The target was prephenate dehydrogenase from Gammaproteobacteria.

Target sequence: MENIVSSLEENLKELYRKAIDADNRLKDLKKSGHGKFAAIFKDSNLFTAESDKFMPYLEETAEQILTLKNSDKDLSDAKGDIESIVKKLHLLHKTIADLKNVLK

Starting nanobody, numbered sequentially rather than by an antibody scheme: QWQLVESGGGLVQAGGSLRLSCTASGFTFGAKFMGWYRQTAGNEREWVAFIDGGLFDDYADSVKGRFTISRDNAKNTVYLQMNSLKPEDTAVYYCAALVKAGRMYYDYWGQGTPVTVSS

Computed backbone of the complex, before any changes:
Amino acid sequence: MENIVSSLEENLKELYRKAIDADNRLKDLKKSGHGKFAAIFKDSNLFTAESDKFMPYLEETAEQILTLKNSDKDLSDAKGDIESIVKKLHLLHKTIADLKNVLK
Amino acid sequence: QWQLVESGGGLVQAGGSLRLSCTASGFTFGAKFMGWYRQTAGNEREWVAFIDGGLFDDYADSVKGRFTISRDNAKNTVYLQMNSLKPEDTAVYYCAALVKAGRMYYDYWGQGTPVTVSS
């Protein structure tokens, strides 16, 4: 369990700098008149948060990892939580990367 | 009433140190994102450092190795230790928090504390 949590934490750490940069780029687009931004993951069953910035989604994921870290669950009881976190991390990485490619 | 209050700014000579504090009232920290930003006249605020629930901290490249962010949850306070200060660090420093209420996240900002680094 500890090794899995550490891997999730390291993966999330990579996202923080990327999300700050992505949110800055989105802010610049709003100022340049490229329209309105709806929530990044609107109508998602995966995220509870709804925001036009990435950072709230990272914070939701961080809270979930911290909850898992502080739980007494064994691996079989934590499997669903781990899967949910992995899906969030994957989607965040992919979406930020896609945004960078579109904005180049 | 929810507030962030910065303190610890002032005038310091290059090479010196300052410790900024940001104290929250009306809520407690936790796994919340807290950050320090700074702003010079005529420019937008730039990110300086963040800390998230004691999981991670990171810094802008321009301050990495010189600045350290930390938090004391018992005092509801986040600190920014600024060492080896340069004239380029002169700015108004703002503390910010990302606070969850229900499903929504809100940005809270302090009033700012000015820091002047003389050459």
């Amino acid at each position: 369990m500890e090794n899995i949590v550490s891997s999730l934490e390291e993966n999330l750490k990579e996202l923080y700098r990327k999300a700050i940069d992505a949110d800055n780029r989105l802010k610049d687009l709003k100022k340049s008149g490229h329209g309105k931004f709806a929530a990044i993951f609107k109508d998602s069953n995966l995220f509870t948060a709804e925001s036009d910035k990435f950072m709230p989604y990272l914070e939701e994921t961080a809270e979930q990892i911290l909850t898992l870290k502080n739980s007494d669950k064994d691996l079989s009881d934590a499997k669903g939580d781990i899967e949910s976190i992995v899906k969030k991390l994957h989607l965040l990485h992919k979406t930020i990367a896609d945004l960078k490619n579109v904005l180049k | 009433q929810w507030q962030l209050v910065e303190s610890g700014g002032g005038l310091v000579q290059a090479g010196g140190s300052l410790r900024l504090s940001c104290t929250a009232s009306g809520f407690t920290f936790g796994a919340k994102f807290m950050g320090w930003y700074r702003q010079t006249a005529g420019n937008e605020r730039e990110w300086v450092a963040f800390i998230d629930g004691g999981l991670f901290d990171d810094y802008a490249d321009s301050v990495k190795g010189r600045f350290t962010i930390s938090r004391d949850n018992a005092k509801n306070t986040v600190y920014l230790q600024m060492n080896s200060l340069k004239p380029e660090d002169t700015a108004v420093y703002y503390c910010a928090a990302l606070v969850k209420a229900g499903r929504m996240y809100y940005d809270y900002w302090g009033q700012g504390t000015p820091v002047t680094v003389s050459s």

Every structure and effect reported here came from a computer model of the interface, not from measurement.

The first variant combined K32R in the binder's CDR1 with D52R in CDR2. Lys32 had only grazed target Glu59, while Asp52 had hydrogen-bonded to target Tyr16 but sat near Glu59's like charge. Predicted affinity rose sharply, and this became the working design. Arg32 stayed peripheral, whereas Arg52 lay against target Glu59 and Ala62 and formed salt bridges with Glu59 and Glu63. Turning repulsion into attraction probably helped, although the substitutions were not tested separately.

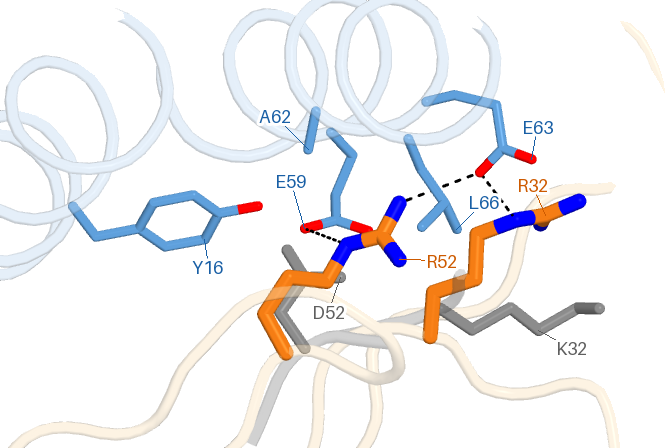
K32R and D52R near target Tyr16, Glu59 and Glu63, with old side chains gray, new ones orange and target residues blue. These views use one predicted model apiece and draw its polar contacts as dashes; a bond that most other predictions lack is treated as absent in the text.

Next came L55W and F56L in CDR2. Leu55 had touched target Glu9, Ala62 and Leu66, and Phe56 had rested on Glu9, Leu12, Lys13 and Tyr16. The model judged this variant less likely to bind, and it was set aside. Trp55 no longer reached Ala62, and Leu56 lost Leu12 and Tyr16, suggesting that the original shapes fitted these helices better.

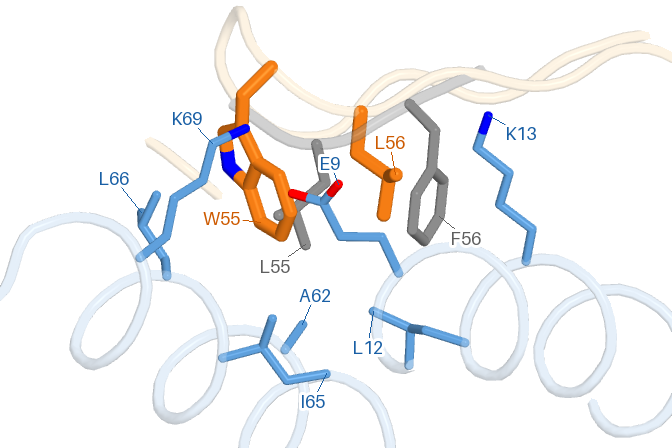
L55W and F56L beside target Glu9, Leu12, Lys13, Ala62 and Leu66.

F33R and G54Q altered a CDR1 ring lying on target Tyr16 and Met55 and a CDR2 glycine whose backbone hydrogen-bonded to target Lys69. Predicted affinity fell steeply. The model could not place the binder reliably, so any explanation is tentative, but a charged side chain may have suited that nonpolar patch poorly.

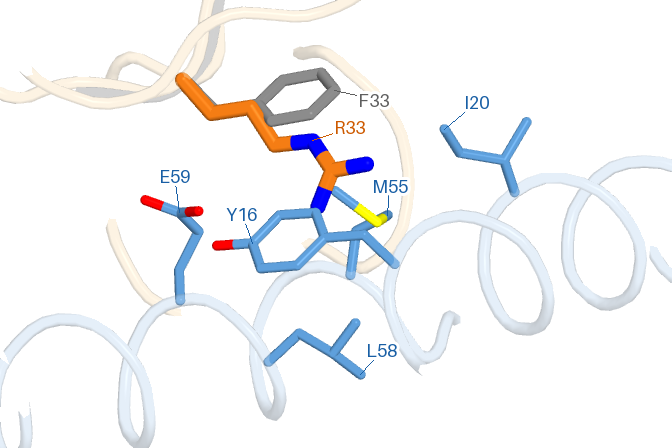
F33R, overlaid on the earlier pose, near target Tyr16, Met55 and Glu59.

D57E in CDR2 was paired with Y106E in CDR3. The backbone of Asp57 had hydrogen-bonded to target Lys13, and Tyr106 had lacked a consistent partner. Predicted affinity rose, and both substitutions entered the working design. Glu57 only brushed Lys13 and Glu106 made no lasting contact, so the contacts did not explain the gain.

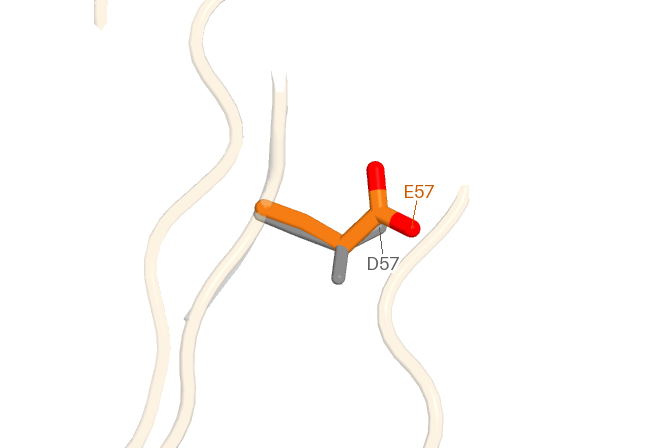
D57E, with no target residue near enough to draw.

F50L and Y105N replaced two aromatic residues: Phe50 in CDR2, which had covered target Tyr16 and Ile20, and Tyr105 in CDR3, which had leaned on target Pro56 and Glu59. By the model, binding became far less likely. Leu50 kept only Tyr16, Asn105 kept only Pro56, and binder Asp61 lost its salt bridge to target Arg17. The smaller side chains apparently could not span the same surfaces.

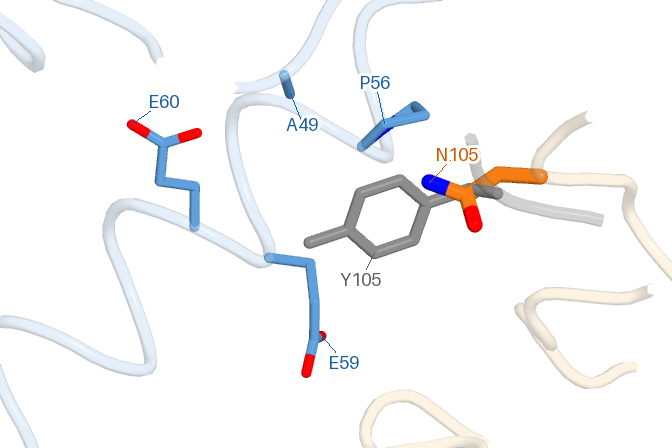
Y105N beside target Ala49, Pro56, Glu59 and Glu60.

Another variant carried F33I and R103T. Phe33 had contacted target Tyr16, Met55 and Glu59, while Arg103 in CDR3 had formed a salt bridge with target Glu50. The result was a large drop in predicted affinity, with no dependable pose. Isoleucine is also nonpolar, so position 33 may have needed the ring itself, though the accompanying substitution clouded that reading.

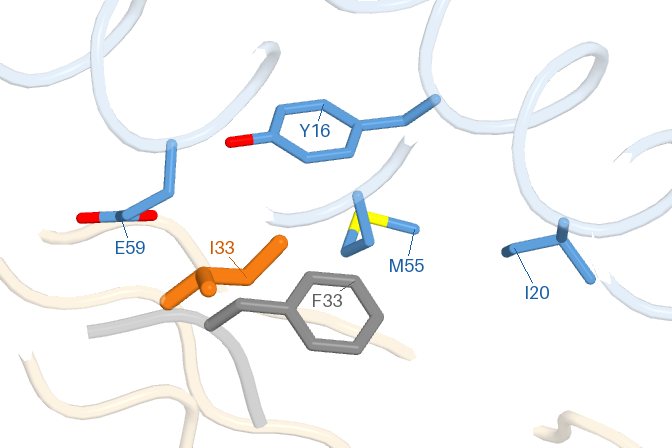
F33I among target Tyr16, Ile20, Met55 and Glu59.

G53Q and D107Q changed a CDR2 glycine that skimmed target Leu66 and a CDR3 aspartate paired with target Lys53. Predicted affinity held about level, and the working design stayed as it was. Gln53 still scarcely reached Leu66, and Gln107 had no regular partner, hinting that this salt bridge was dispensable.

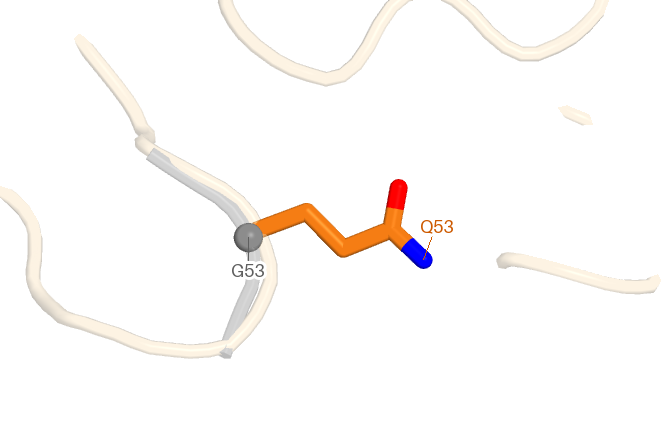
G53Q, with no target residue within drawing distance.

R52W and D107E followed. Arg52 had bridged to target Glu59 and Glu63, and Asp107 to target Lys53. This variant was much less likely to bind, according to the model. Glu107 preserved its bridge, and Trp52 spread over target Tyr16, Glu59, Ala62, Glu63 and Leu66, hydrogen-bonding to the first two. Broader contact seemingly could not replace a positive charge beside the glutamates.

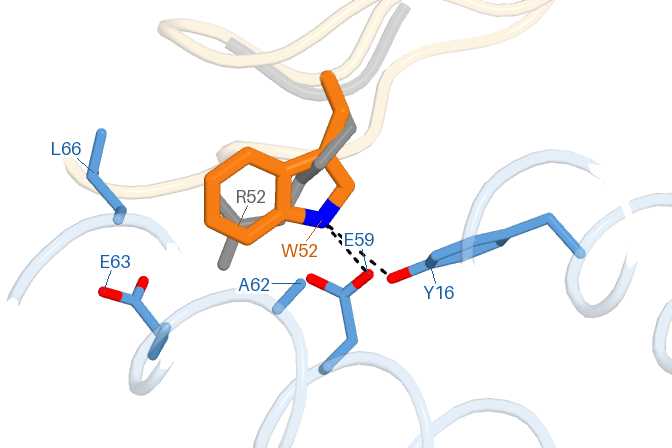
R52W against target Tyr16, Glu59, Ala62, Glu63 and Leu66.

F50T and D58W both lay in CDR2, where Phe50 had sat on target Tyr16 and Ile20, and Asp58 had touched target Lys13 and paired with Arg17. Computed affinity fell a long way, and no trustworthy arrangement emerged. Losing the ring, losing the charge pair or adding tryptophan's bulk could each have contributed.

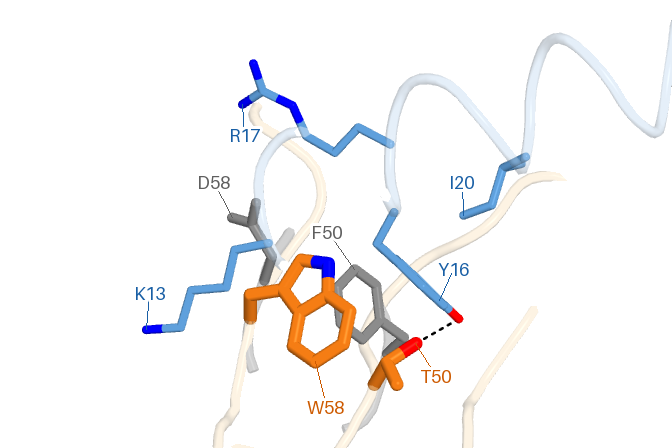
F50T and D58W near target Lys13, Tyr16, Arg17 and Ile20.

F50I changed the same ring over target Tyr16 and Ile20, this time with G54E at the glycine bonded to target Lys69. The model rated binding far less likely and left the pose uncertain. Every replacement of Phe50 had now accompanied a large loss, pointing to a need for its broad aromatic face, although none had been made alone.

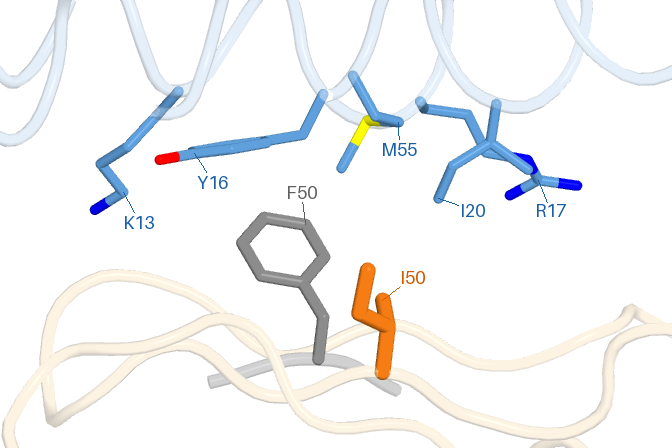
F50I beside target Tyr16, Arg17, Ile20 and Met55.

R52L and F56M exchanged the arginine paired with target Glu59 and Glu63 and the ring lying along target Glu9, Leu12, Lys13 and Tyr16. Predicted affinity dropped heavily. No reliable structure showed the new contacts, but leucine cannot form salt bridges, and flexible methionine may have been a poor substitute for a flat ring.

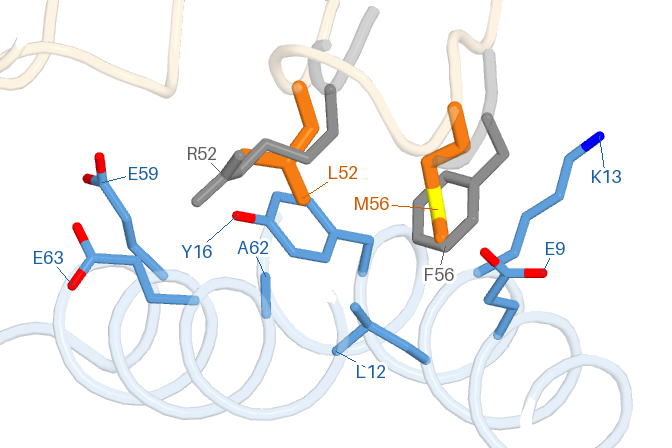
R52L and F56M with target Leu12, Tyr16, Glu59 and Glu63.

E57D restored the starting residue at a position just touching target Lys13, while Y105K replaced the tyrosine on target Pro56 and Glu59. Modelled affinity fell. Asp57 remained marginal, Lys105 found no stable partner, and binder Arg103 lost its bridge to target Glu50. Despite the nearby acidic residues, ring packing appeared more useful than positive charge at position 105.

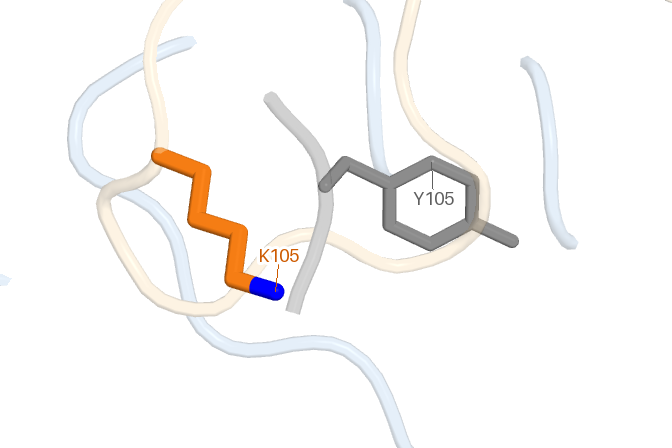
Y105K, with the earlier binder overlaid on the new pose and no target residue close enough to draw.

L55R and E57W were tried together. Leu55 had nestled against target Glu9, Ala62 and Leu66, and Glu57 had grazed target Lys13. Binding became much less likely in the model. Arg55 gained a salt bridge to Glu9 but gave up the packing and approached positively charged target Lys69, which lost its hydrogen bond to binder Gly54. Trp57 made no sustained contact. The new charge pair probably could not repay those costs.

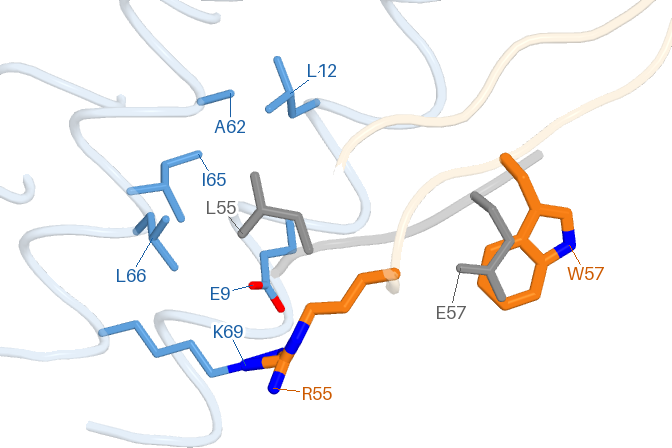
L55R and E57W with target Glu9, Ala62, Leu66 and Lys69.

In CDR3, R103T and Y105W changed the arginine bridging to target Glu50 and the tyrosine resting on target Pro56 and Glu59. Predicted affinity was essentially unchanged, and neither was kept. Thr103 lost the bridge, while Trp105 retained both packing partners. Position 105 thus seemed to accept another aromatic, and the earlier loss with F33I and R103T more plausibly came from position 33.

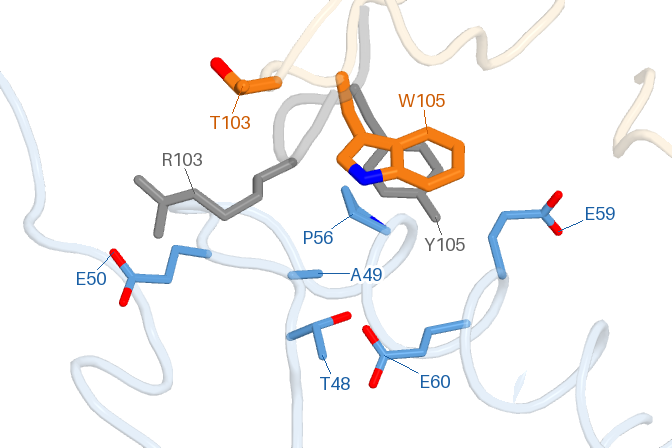
R103T and Y105W near target Glu50, Pro56 and Glu59.

R32K and R52D returned two positions to their starting residues. Arg32 had lightly touched target Glu59, and Arg52 had paired with both Glu59 and Glu63. A steep fall in predicted affinity followed, without a credible pose. This mirrored the first variant and supported the inference that this acidic patch favored arginine over aspartate.

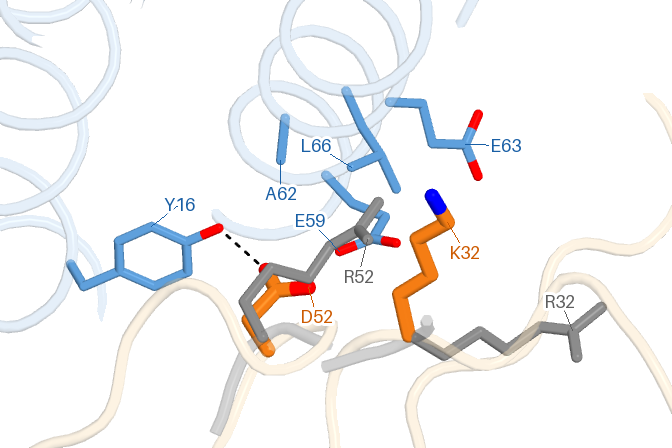
R32K and R52D beside target Tyr16, Glu59 and Glu63.

G30S in CDR1 came with M104D in CDR3. Gly30 had made no persistent contact, and Met104 had only skimmed target Glu50. The model found this variant more likely to bind, and it became the working design. Ser30 remained unengaged, but Asp104 hydrogen-bonded to target Ser51 and took over the salt bridge to target Lys53 from binder Asp107. These loop contacts plausibly outweighed repulsion from the target's nearby Asp52, though a contribution from G30S could not be excluded.

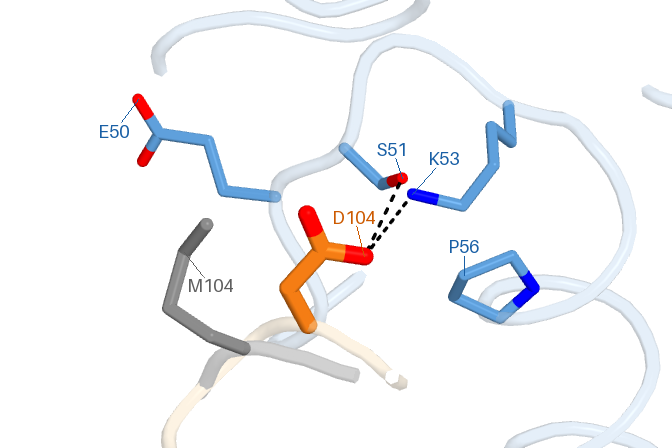
M104D beside target Glu50, Ser51, Lys53 and Pro56.

R52H was then combined with E57D. Arg52 had lain against target Tyr16 and Ala62 while bridging to Glu59 and Glu63, and Glu57 had brushed target Lys13. Predicted affinity declined. His52 kept the packing and hydrogen-bonded to Tyr16 and Glu59, and Asp57 stayed peripheral. Histidine is mostly uncharged at neutral pH, so the missing salt bridges were the likeliest cause.

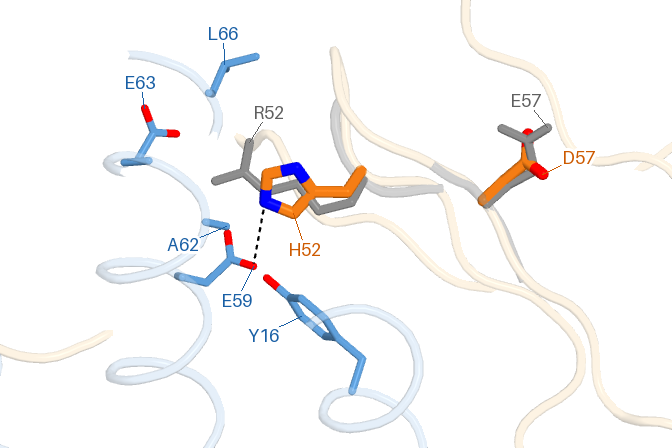
R52H and E57D with target Tyr16, Glu59, Ala62 and Glu63.

The best design overall carried G30S, K32R, D52R, D57E, M104D and Y106E. Its interface was confidently modelled, and its predicted affinity stood far above that of the starting nanobody.

Final sequence: QWQLVESGGGLVQAGGSLRLSCTASGFTFSARFMGWYRQTAGNEREWVAFIRGGLFEDYADSVKGRFTISRDNAKNTVYLQMNSLKPEDTAVYYCAALVKAGRDYEDYWGQGTPVTVSS

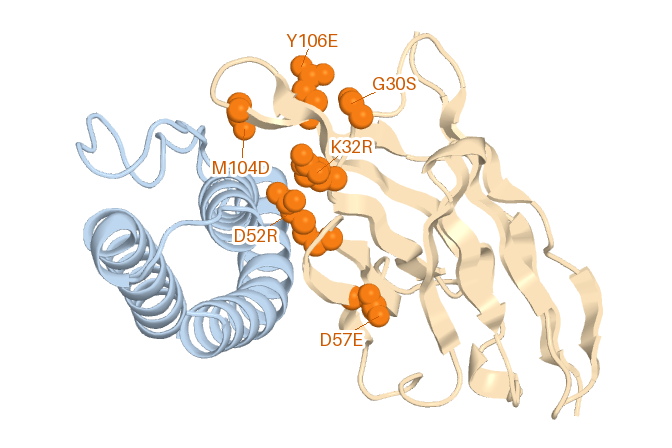
The final complex, with the target pale blue, the binder pale orange and side chains that differ from the start as orange spheres.

The predictions favored a binder with an aromatic core: Phe33, Phe50 and Phe56 around target Tyr16, reaching Met55, Ile20 and Leu12 respectively. Beside it, they favored arginine at binder position 52, facing target Glu59 and Glu63, with Arg32 also pairing with Glu63 in the final model. Leucine suited position 55 against target Ala62 and Leu66, and tyrosine or tryptophan suited position 105 over target Pro56. Acidic binder residues met the basic patches, Asp104 at target Lys53 and Asp58 and Asp61 at target Arg17, while the salt bridges from binder positions 103 and 107 appeared expendable.

The model disfavored variants that replaced the core rings with nonaromatic side chains, removed the positive charge at position 52, or put bulk or positive charge at position 55. Because substitutions always came in pairs, these preferences remained inferences, firmest where several variants agreed.